Target, a UPF0033 domain-containing protein from unclassified Desulfobacteraceae (possibly a single domain of it): MLQKNIHHLDIRGAIAPITFLQVNRAFREMKHGEILEIQGDDADTRQDIFQVMNMFHYQIVGIEDRKTFFRICLKKR

Starting nanobody, numbered sequentially along its chain: QVQLQESGGGLVQAGGSLRLSCAASGSVSSNAFVTWYRQAPGKQREWVATMLTEERLWYASSVEGRFTLSRDNAKNTVYLQMNSLKPEDTAVYYCNLNDGEDEYWGQGTQVTVSS

Modelled complex:
């Protein structure tokens, strides 16, 4: 593979269900081996994201979790 | 493979009620979630409500307080109870089921609210 495809989704300031619907759509449309980087700002959103991700095969390749934001990198298997 | 069937639409006077059903058949993941959309003639499809779990439910502001989601797990059916209906609620209502890699749509059920 000559180039790694990294998709970026910034959902800071967004409100459920828009948050996890966008993650679901983005991840579903990705090809195997591609990476989705998600930036968000609260724990309920993060929890909803992982609830949705239970329906996919993925690998966590990075997590940064602070009081006021998170960044999650998921690889589609 | 999942098949969705919406039912419960019809003609009702303003202020009336209808209950829509979205029944799923086939193999459905226990983590699948359901969204209702509607589309009036000449307009773009509009998000109405989403059930991620029985405890994680969301409604469009135009229907909040009037529409209520529920489900019957034994029947693999999600319901949309629509109360205090307005002419502006007139649309074809679509059930969408998301099962990870797969997204399923029903054929739609017409709701018509007369003034």
């Amino acid at each position: 593979m000559l180039q790694k495809n990294i998709h970026h989704l910034d959902i800071r300031g967004a409100i459920a269900p828009i948050t996890f619907l966008q993650v679901n759509r983005a991840f579903r449309e990705m090809k195997h081996g591609e990476i989705l980087e998600i930036q968000g700002d609260d724990a309920d959103t993060r929890q909803d994201i992982f609830q949705v991700m239970n329906m996919f095969h993925y690998q966590i390749v990075g997590i940064e979790d602070r009081k006021t934001f998170f960044r999650i990198c998921l690889k589609k298997r | 493979q999942v098949q969705l069937q919406e039912s419960g639409g019809g003609l009702v006077q303003a202020g009336g009620s209808l209950r829509l059903s979205c029944a799923a058949s086939g193999s459905v993941s226990s983590n699948a979630f359901v969204t209702w959309y509607r589309q009036a003639p000449g307009k773009q499809r509009e998000w109405v409500a989403t059930m991620l779990t029985e405890e994680r439910l969301w409604y469009a502001s135009s229907v909040e307080g009037r529409f209520t989601l529920s489900r019957d797990n034994a029947k693999n059916t999600v319901y949309l109870q629509m109360n205090s209906l307005k002419p502006e609620d007139t649309a074809v209502y679509y059930c969408n089921l998301n099962d990870g890699e797969d997204e399923y749509w029903g054929q739609g059920t017409q709701v018509t609210v007369s003034s």

The site was largely helical, with hydrophobic target residues such as P17, F20, L21 and M55 alongside charged R28, D48 and K76. All structures and outcomes here were computed, and experiments might show otherwise. Each design was compared with its parent, the best design up to that point.

## Design 1: L52→V

In CDR2 of the nanobody, L52 rested against target F20, D48 and Q51. Shortening it to valine was predicted to be severely damaging, and no reliable binding arrangement emerged. Valine branches close to the backbone and probably could not fill the space that leucine reached.

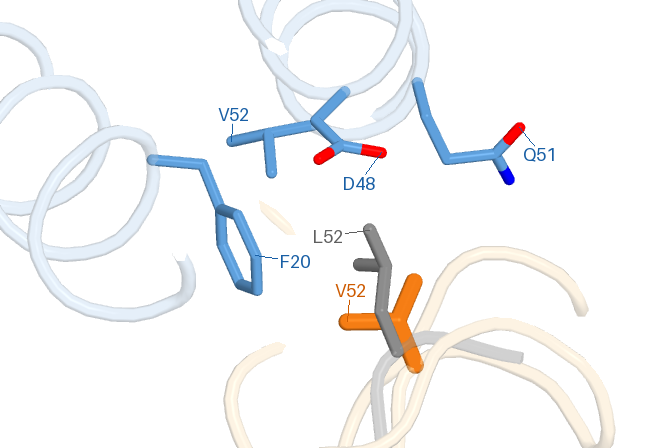
L52→V overlaid on the parent complex near target F20, D48, Q51 and V52, with the old side chain gray, the new one orange and target residues blue. Throughout, dashed lines are the polar contacts of just the one model drawn; the text follows the consensus of the predictions, so the two can differ.

## Design 2: T35→I

The binder's CDR1 residue T35 only grazed target L21. Isoleucine was predicted to be damaging, leaving the complex poorly defined. Although it offered leucine a hydrophobic partner, its rigid branching or its lack of a polar group may have suited this spot badly.

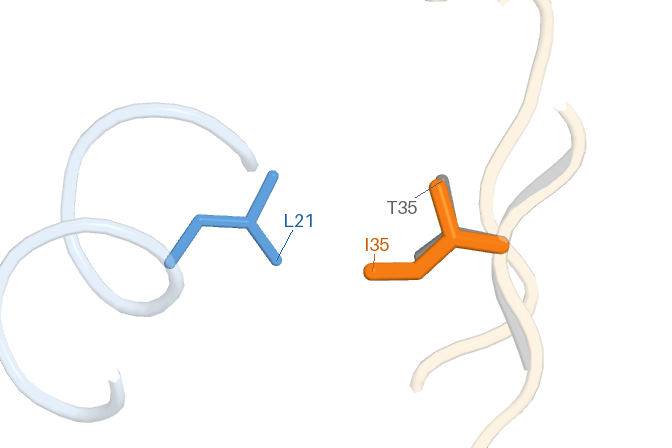
T35→I overlaid on the parent complex beside target L21.

## Design 3: N31→D

N31, also in CDR1, lay against target M55. The mutation to aspartate was predicted to be tolerated, with no appreciable change, and was not kept. The nanobody docked differently, however: D31 touched target M1 and hydrogen-bonded to its backbone, while its own backbone bonded to target K4. The result therefore said little about aspartate at the original site.

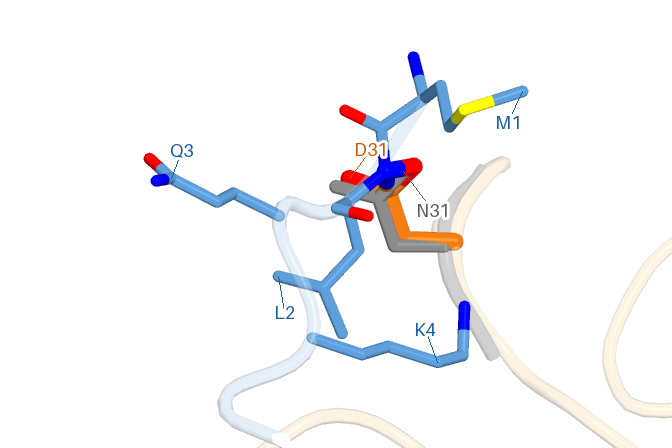
N31→D near target M1, L2, Q3 and K4, with the parent overlaid on the new arrangement.

## Design 4: D102→W

In CDR3, D102 made marginal contact with target R28. Tryptophan here was predicted to be highly damaging, and the nanobody had no dependable placement. Losing a negative charge near the arginine could have contributed, as could the bulky ring.

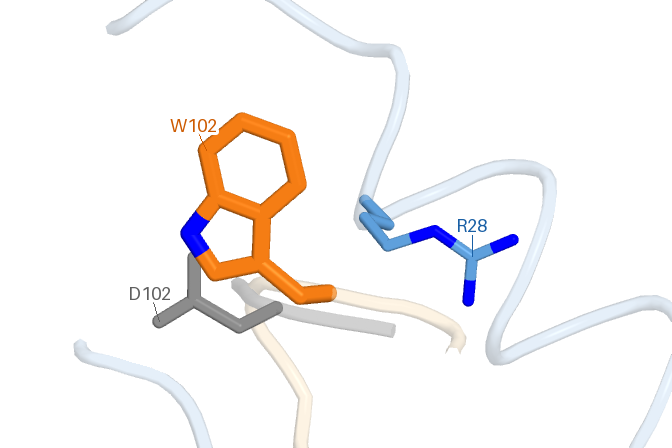
D102→W beside target R28.

## Design 5: G100→P

G100 of CDR3 brushed target R28, M55 and F56. A damaging effect was predicted for proline, with no clear docking. Glycine permits backbone angles that proline forbids, and the loop may have needed them.

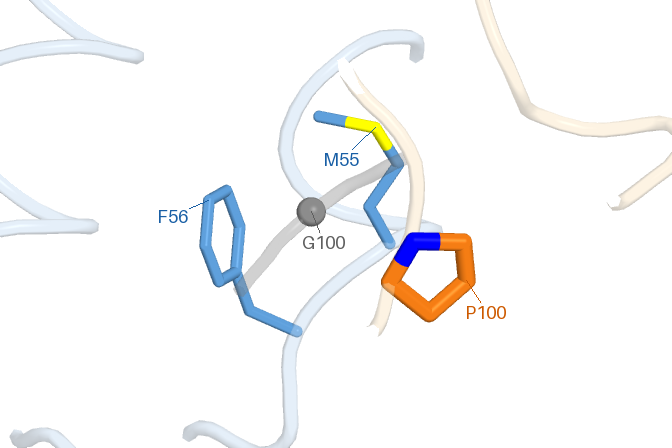
G100→P near target M55 and F56.

## Design 6: E101→D

The next CDR3 residue, E101, leaned on target F56 and formed a salt bridge with K76. Aspartate was predicted to be advantageous, and this design became the parent. D101 kept both interactions, so the contacts alone did not explain the gain. A shorter acid may have held the same salt bridge with less flexibility to give up.

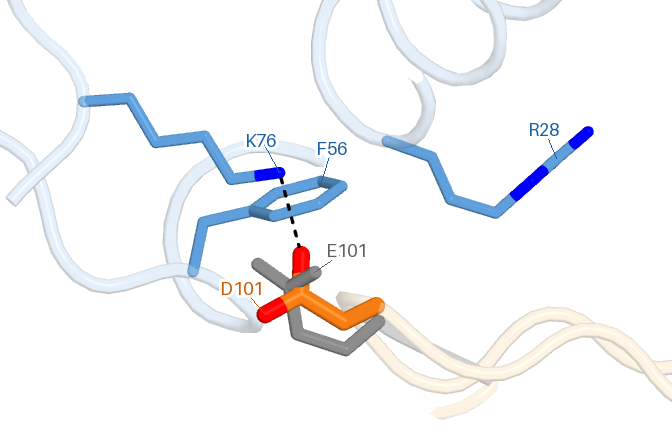
E101→D among target R28, F56 and K76.

## Design 7: T35→R

Arginine replaced the binder's T35, which had scarcely reached target L21. The mutation was predicted to be very damaging, and the binding geometry became uncertain. A long, positively charged side chain was probably hard to accommodate so close to a hydrophobic surface.

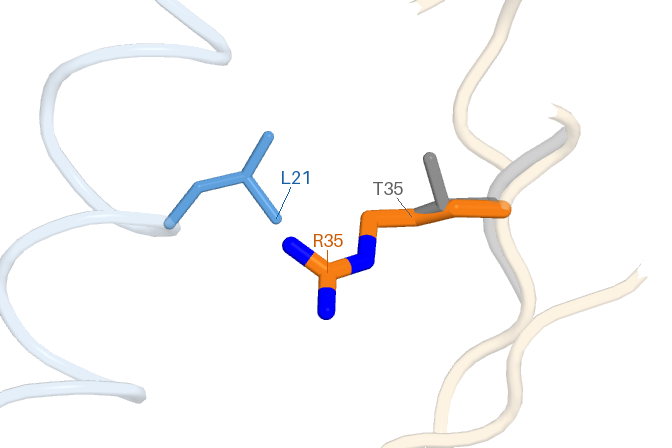
T35→R overlaid on the parent complex next to target L21.

## Design 8: L57→K

L57 in CDR2 had no consistent contact with the target. Lysine was predicted to be advantageous and joined D101 in the parent. K57 made no lasting contact either, leaving the cause unclear. Lysine may simply have suited a position facing solvent better than leucine did.

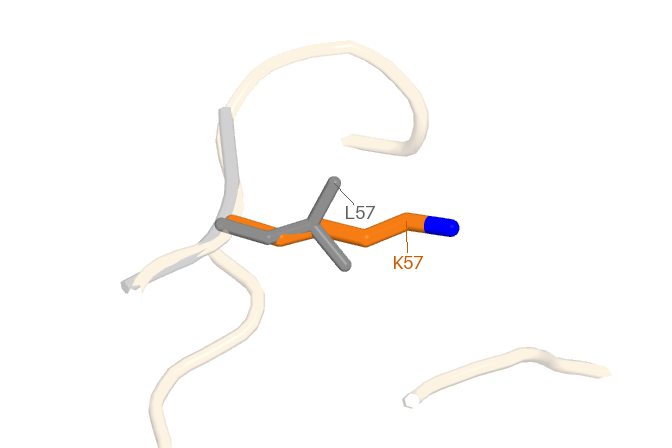
L57→K, with no target residue close enough to be drawn.

## Design 9: G100→M

Methionine took the place of the binder's G100, at the fringe of target R28, M55 and F56. It was predicted to be strongly damaging, and no convincing complex formed. Even a flexible side chain compatible with those hydrophobic neighbors seemed to crowd or distort the loop.

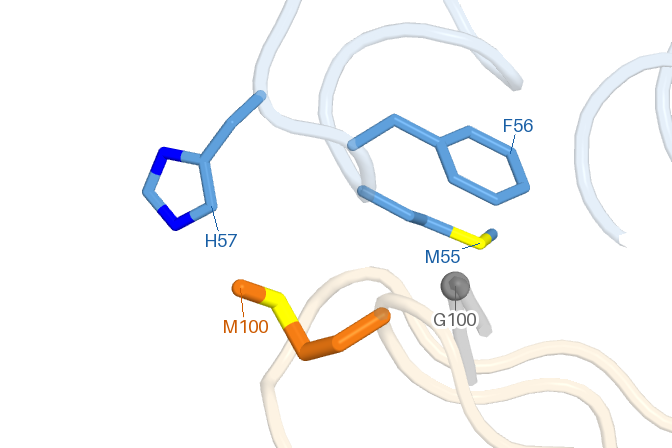
G100→M near target M55, F56 and H57.

## Design 10: S29→I

S29 in CDR1 just reached target M55. For isoleucine, the prediction was severely damaging, with the nanobody's position unresolved. So slight an original contact explained little, though a bulky, branched residue might have altered the shape of CDR1.

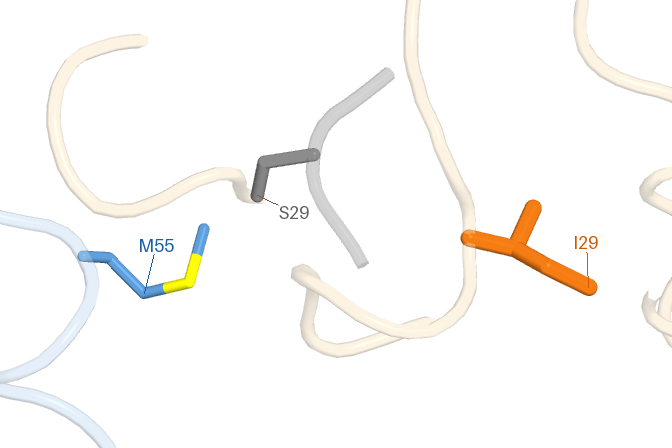
S29→I overlaid on the parent complex beside target M55.

## Design 11: D101→G

This mutation removed the binder side chain that lay on target F56 and paired with K76. It was predicted to be highly damaging. G101 only skimmed target R28, M55 and F56, and the salt bridge was gone. With glutamate and aspartate both faring better, an acid appeared important here, although added loop flexibility could also have mattered.

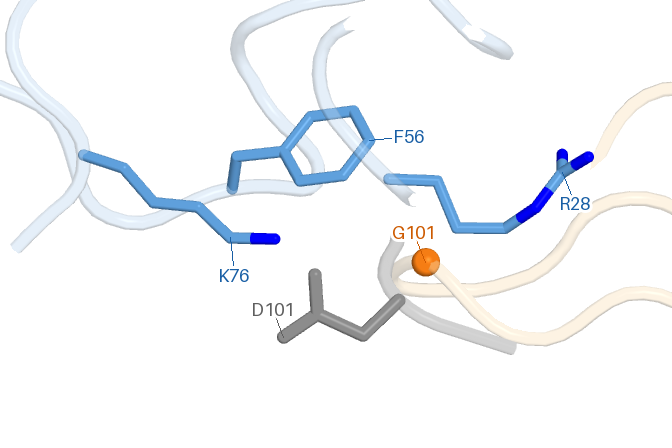
D101→G among target R28, F56 and K76.

## Design 12: G100→Q

Glutamine put a polar, uncharged side chain at binder position 100, where glycine lightly touched target R28, M55 and F56. This was predicted to be very damaging and gave no trustworthy arrangement. Since methionine had behaved alike, space or backbone shape seemed more important than polarity.

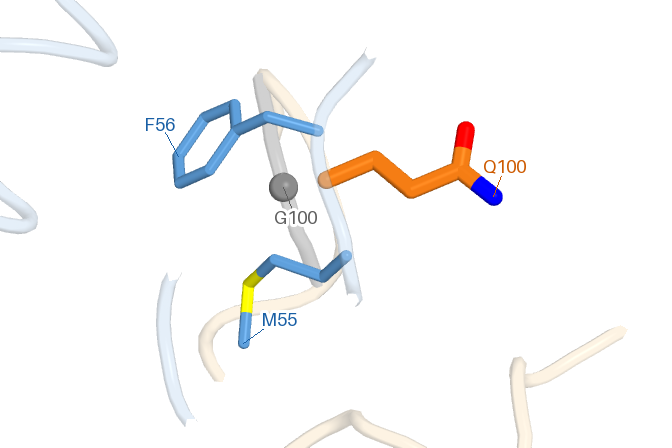
G100→Q near target M55 and F56.

## Design 13: G100→R

The same glycine, bordering target R28, M55 and F56, was changed to arginine. A strongly damaging effect was predicted, again without a well-defined complex. Repulsion from R28 was possible, but the uncharged replacements had also suffered, pointing to a need for glycine itself.

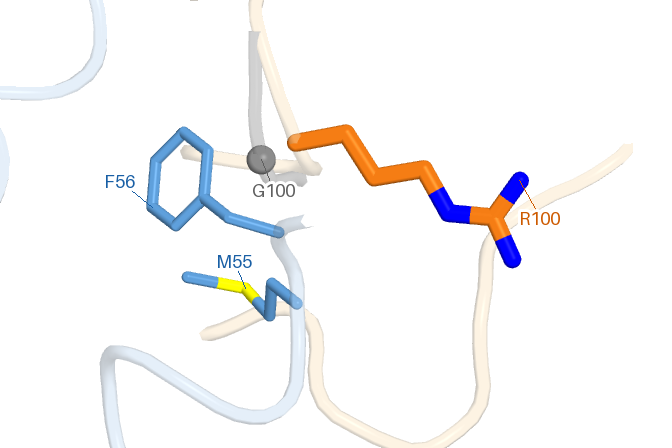
G100→R near target M55 and F56.

## Design 14: L52→T

Threonine was substituted for the CDR2 leucine nestled against target F20, D48 and Q51. The mutation was predicted to be severely damaging, and docking was unreliable. Threonine shares valine's short, branched shape, and its hydroxyl evidently did not make up for the lost reach and hydrophobic surface.

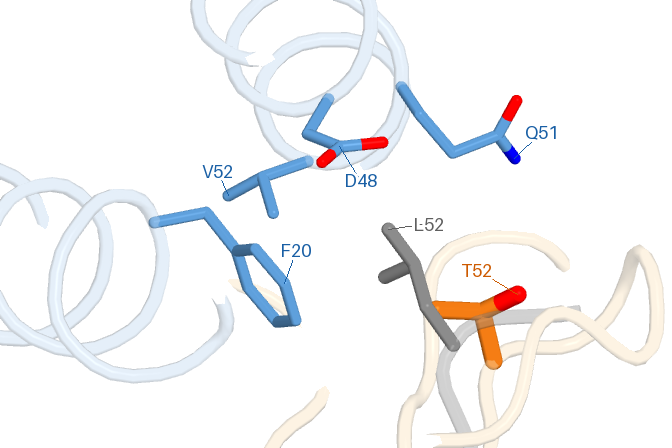
L52→T overlaid on the parent complex near target F20, D48, Q51 and V52.

## Design 15: T35→Q

The binder's T35, in faint contact with target L21, was changed to glutamine. This was predicted to be highly advantageous, and the design became the parent.

Q35 now settled against L21. Elsewhere, binder N31 gained contact with target N54 and binder F33 with F20, while W58 lost its packing against target D48 and N98 its packing against N24. Glutamine probably combined useful reach with a neutral, polar tip, avoiding both isoleucine's branching and arginine's charge. The wider adjustment of the interface may have supplied part of the benefit.

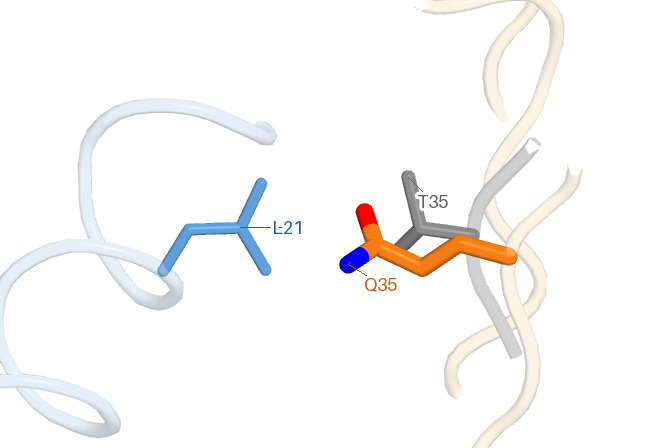
T35→Q beside target L21.

## Design 16: N31→L

In the new parent, CDR1 residue N31 sat against target N54. Leucine was predicted to be damaging. L31 kept no persistent contact with the target, suggesting that a small polar residue suited this edge better than a hydrophobic one.

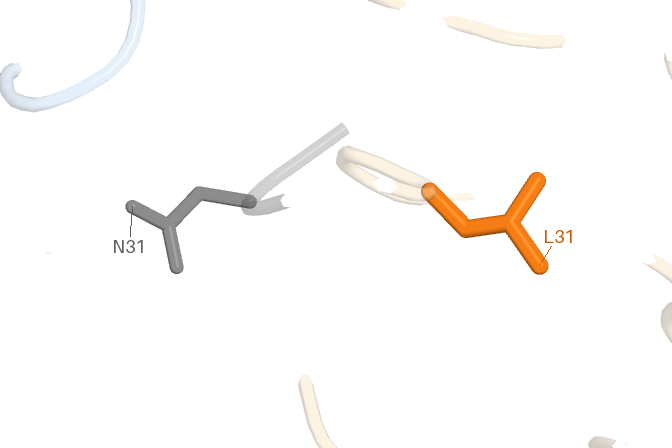
N31→L with the parent overlaid on the new arrangement, and no target residue close enough to be drawn.

## The resulting nanobody

Design 15 was the best overall, carrying T35→Q, L57→K and E101→D. It was predicted to be far better than the starting nanobody, and its interface was modelled with confidence.

Final sequence: QVQLQESGGGLVQAGGSLRLSCAASGSVSSNAFVQWYRQAPGKQREWVATMLTEERKWYASSVEGRFTLSRDNAKNTVYLQMNSLKPEDTAVYYCNLNDGDDEYWGQGTQVTVSS

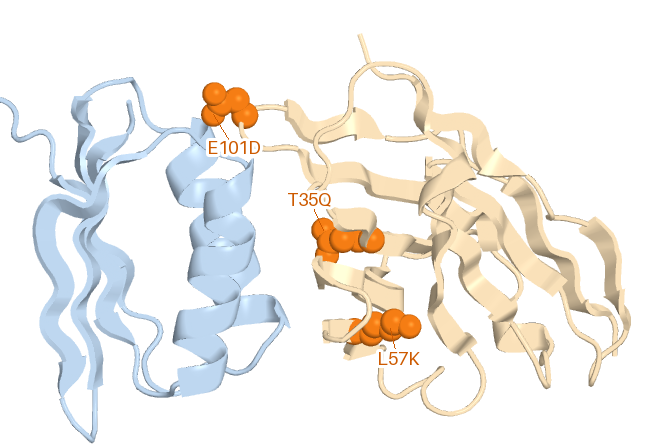
The final complex, with the target pale blue, the nanobody pale orange and the side chains that differ from the start as orange spheres.

## What the target favored

The predictions favored a largely hydrophobic center. Binder F33 covered target F20, L21, N24 and M55, while W47, T50 and W58 gathered around target P17, though none of these binder positions was varied. Position 52 needed leucine's reach toward target F20, D48 and Q51, which short, branched residues did not supply. Against target L21, position 35 did best with neutral glutamine, and poorly with isoleucine or arginine.

Around that center, the models paired opposite charges: binder R56 with target D48, E103 with R28, and D101 with K76. Only the last pair was tested directly, and it favored an acid, preferably aspartate. Binder N98 added hydrogen bonds to target N24 and R28. Away from the contact surface, lysine was preferred to leucine at position 57.

The predictions argued against replacing G100 and against large hydrophobic residues at binder positions 29, 31 and 102. A light contact was seldom an invitation to add bulk: among the positions that only grazed the target, 35 alone gained from a larger side chain, and only with glutamine.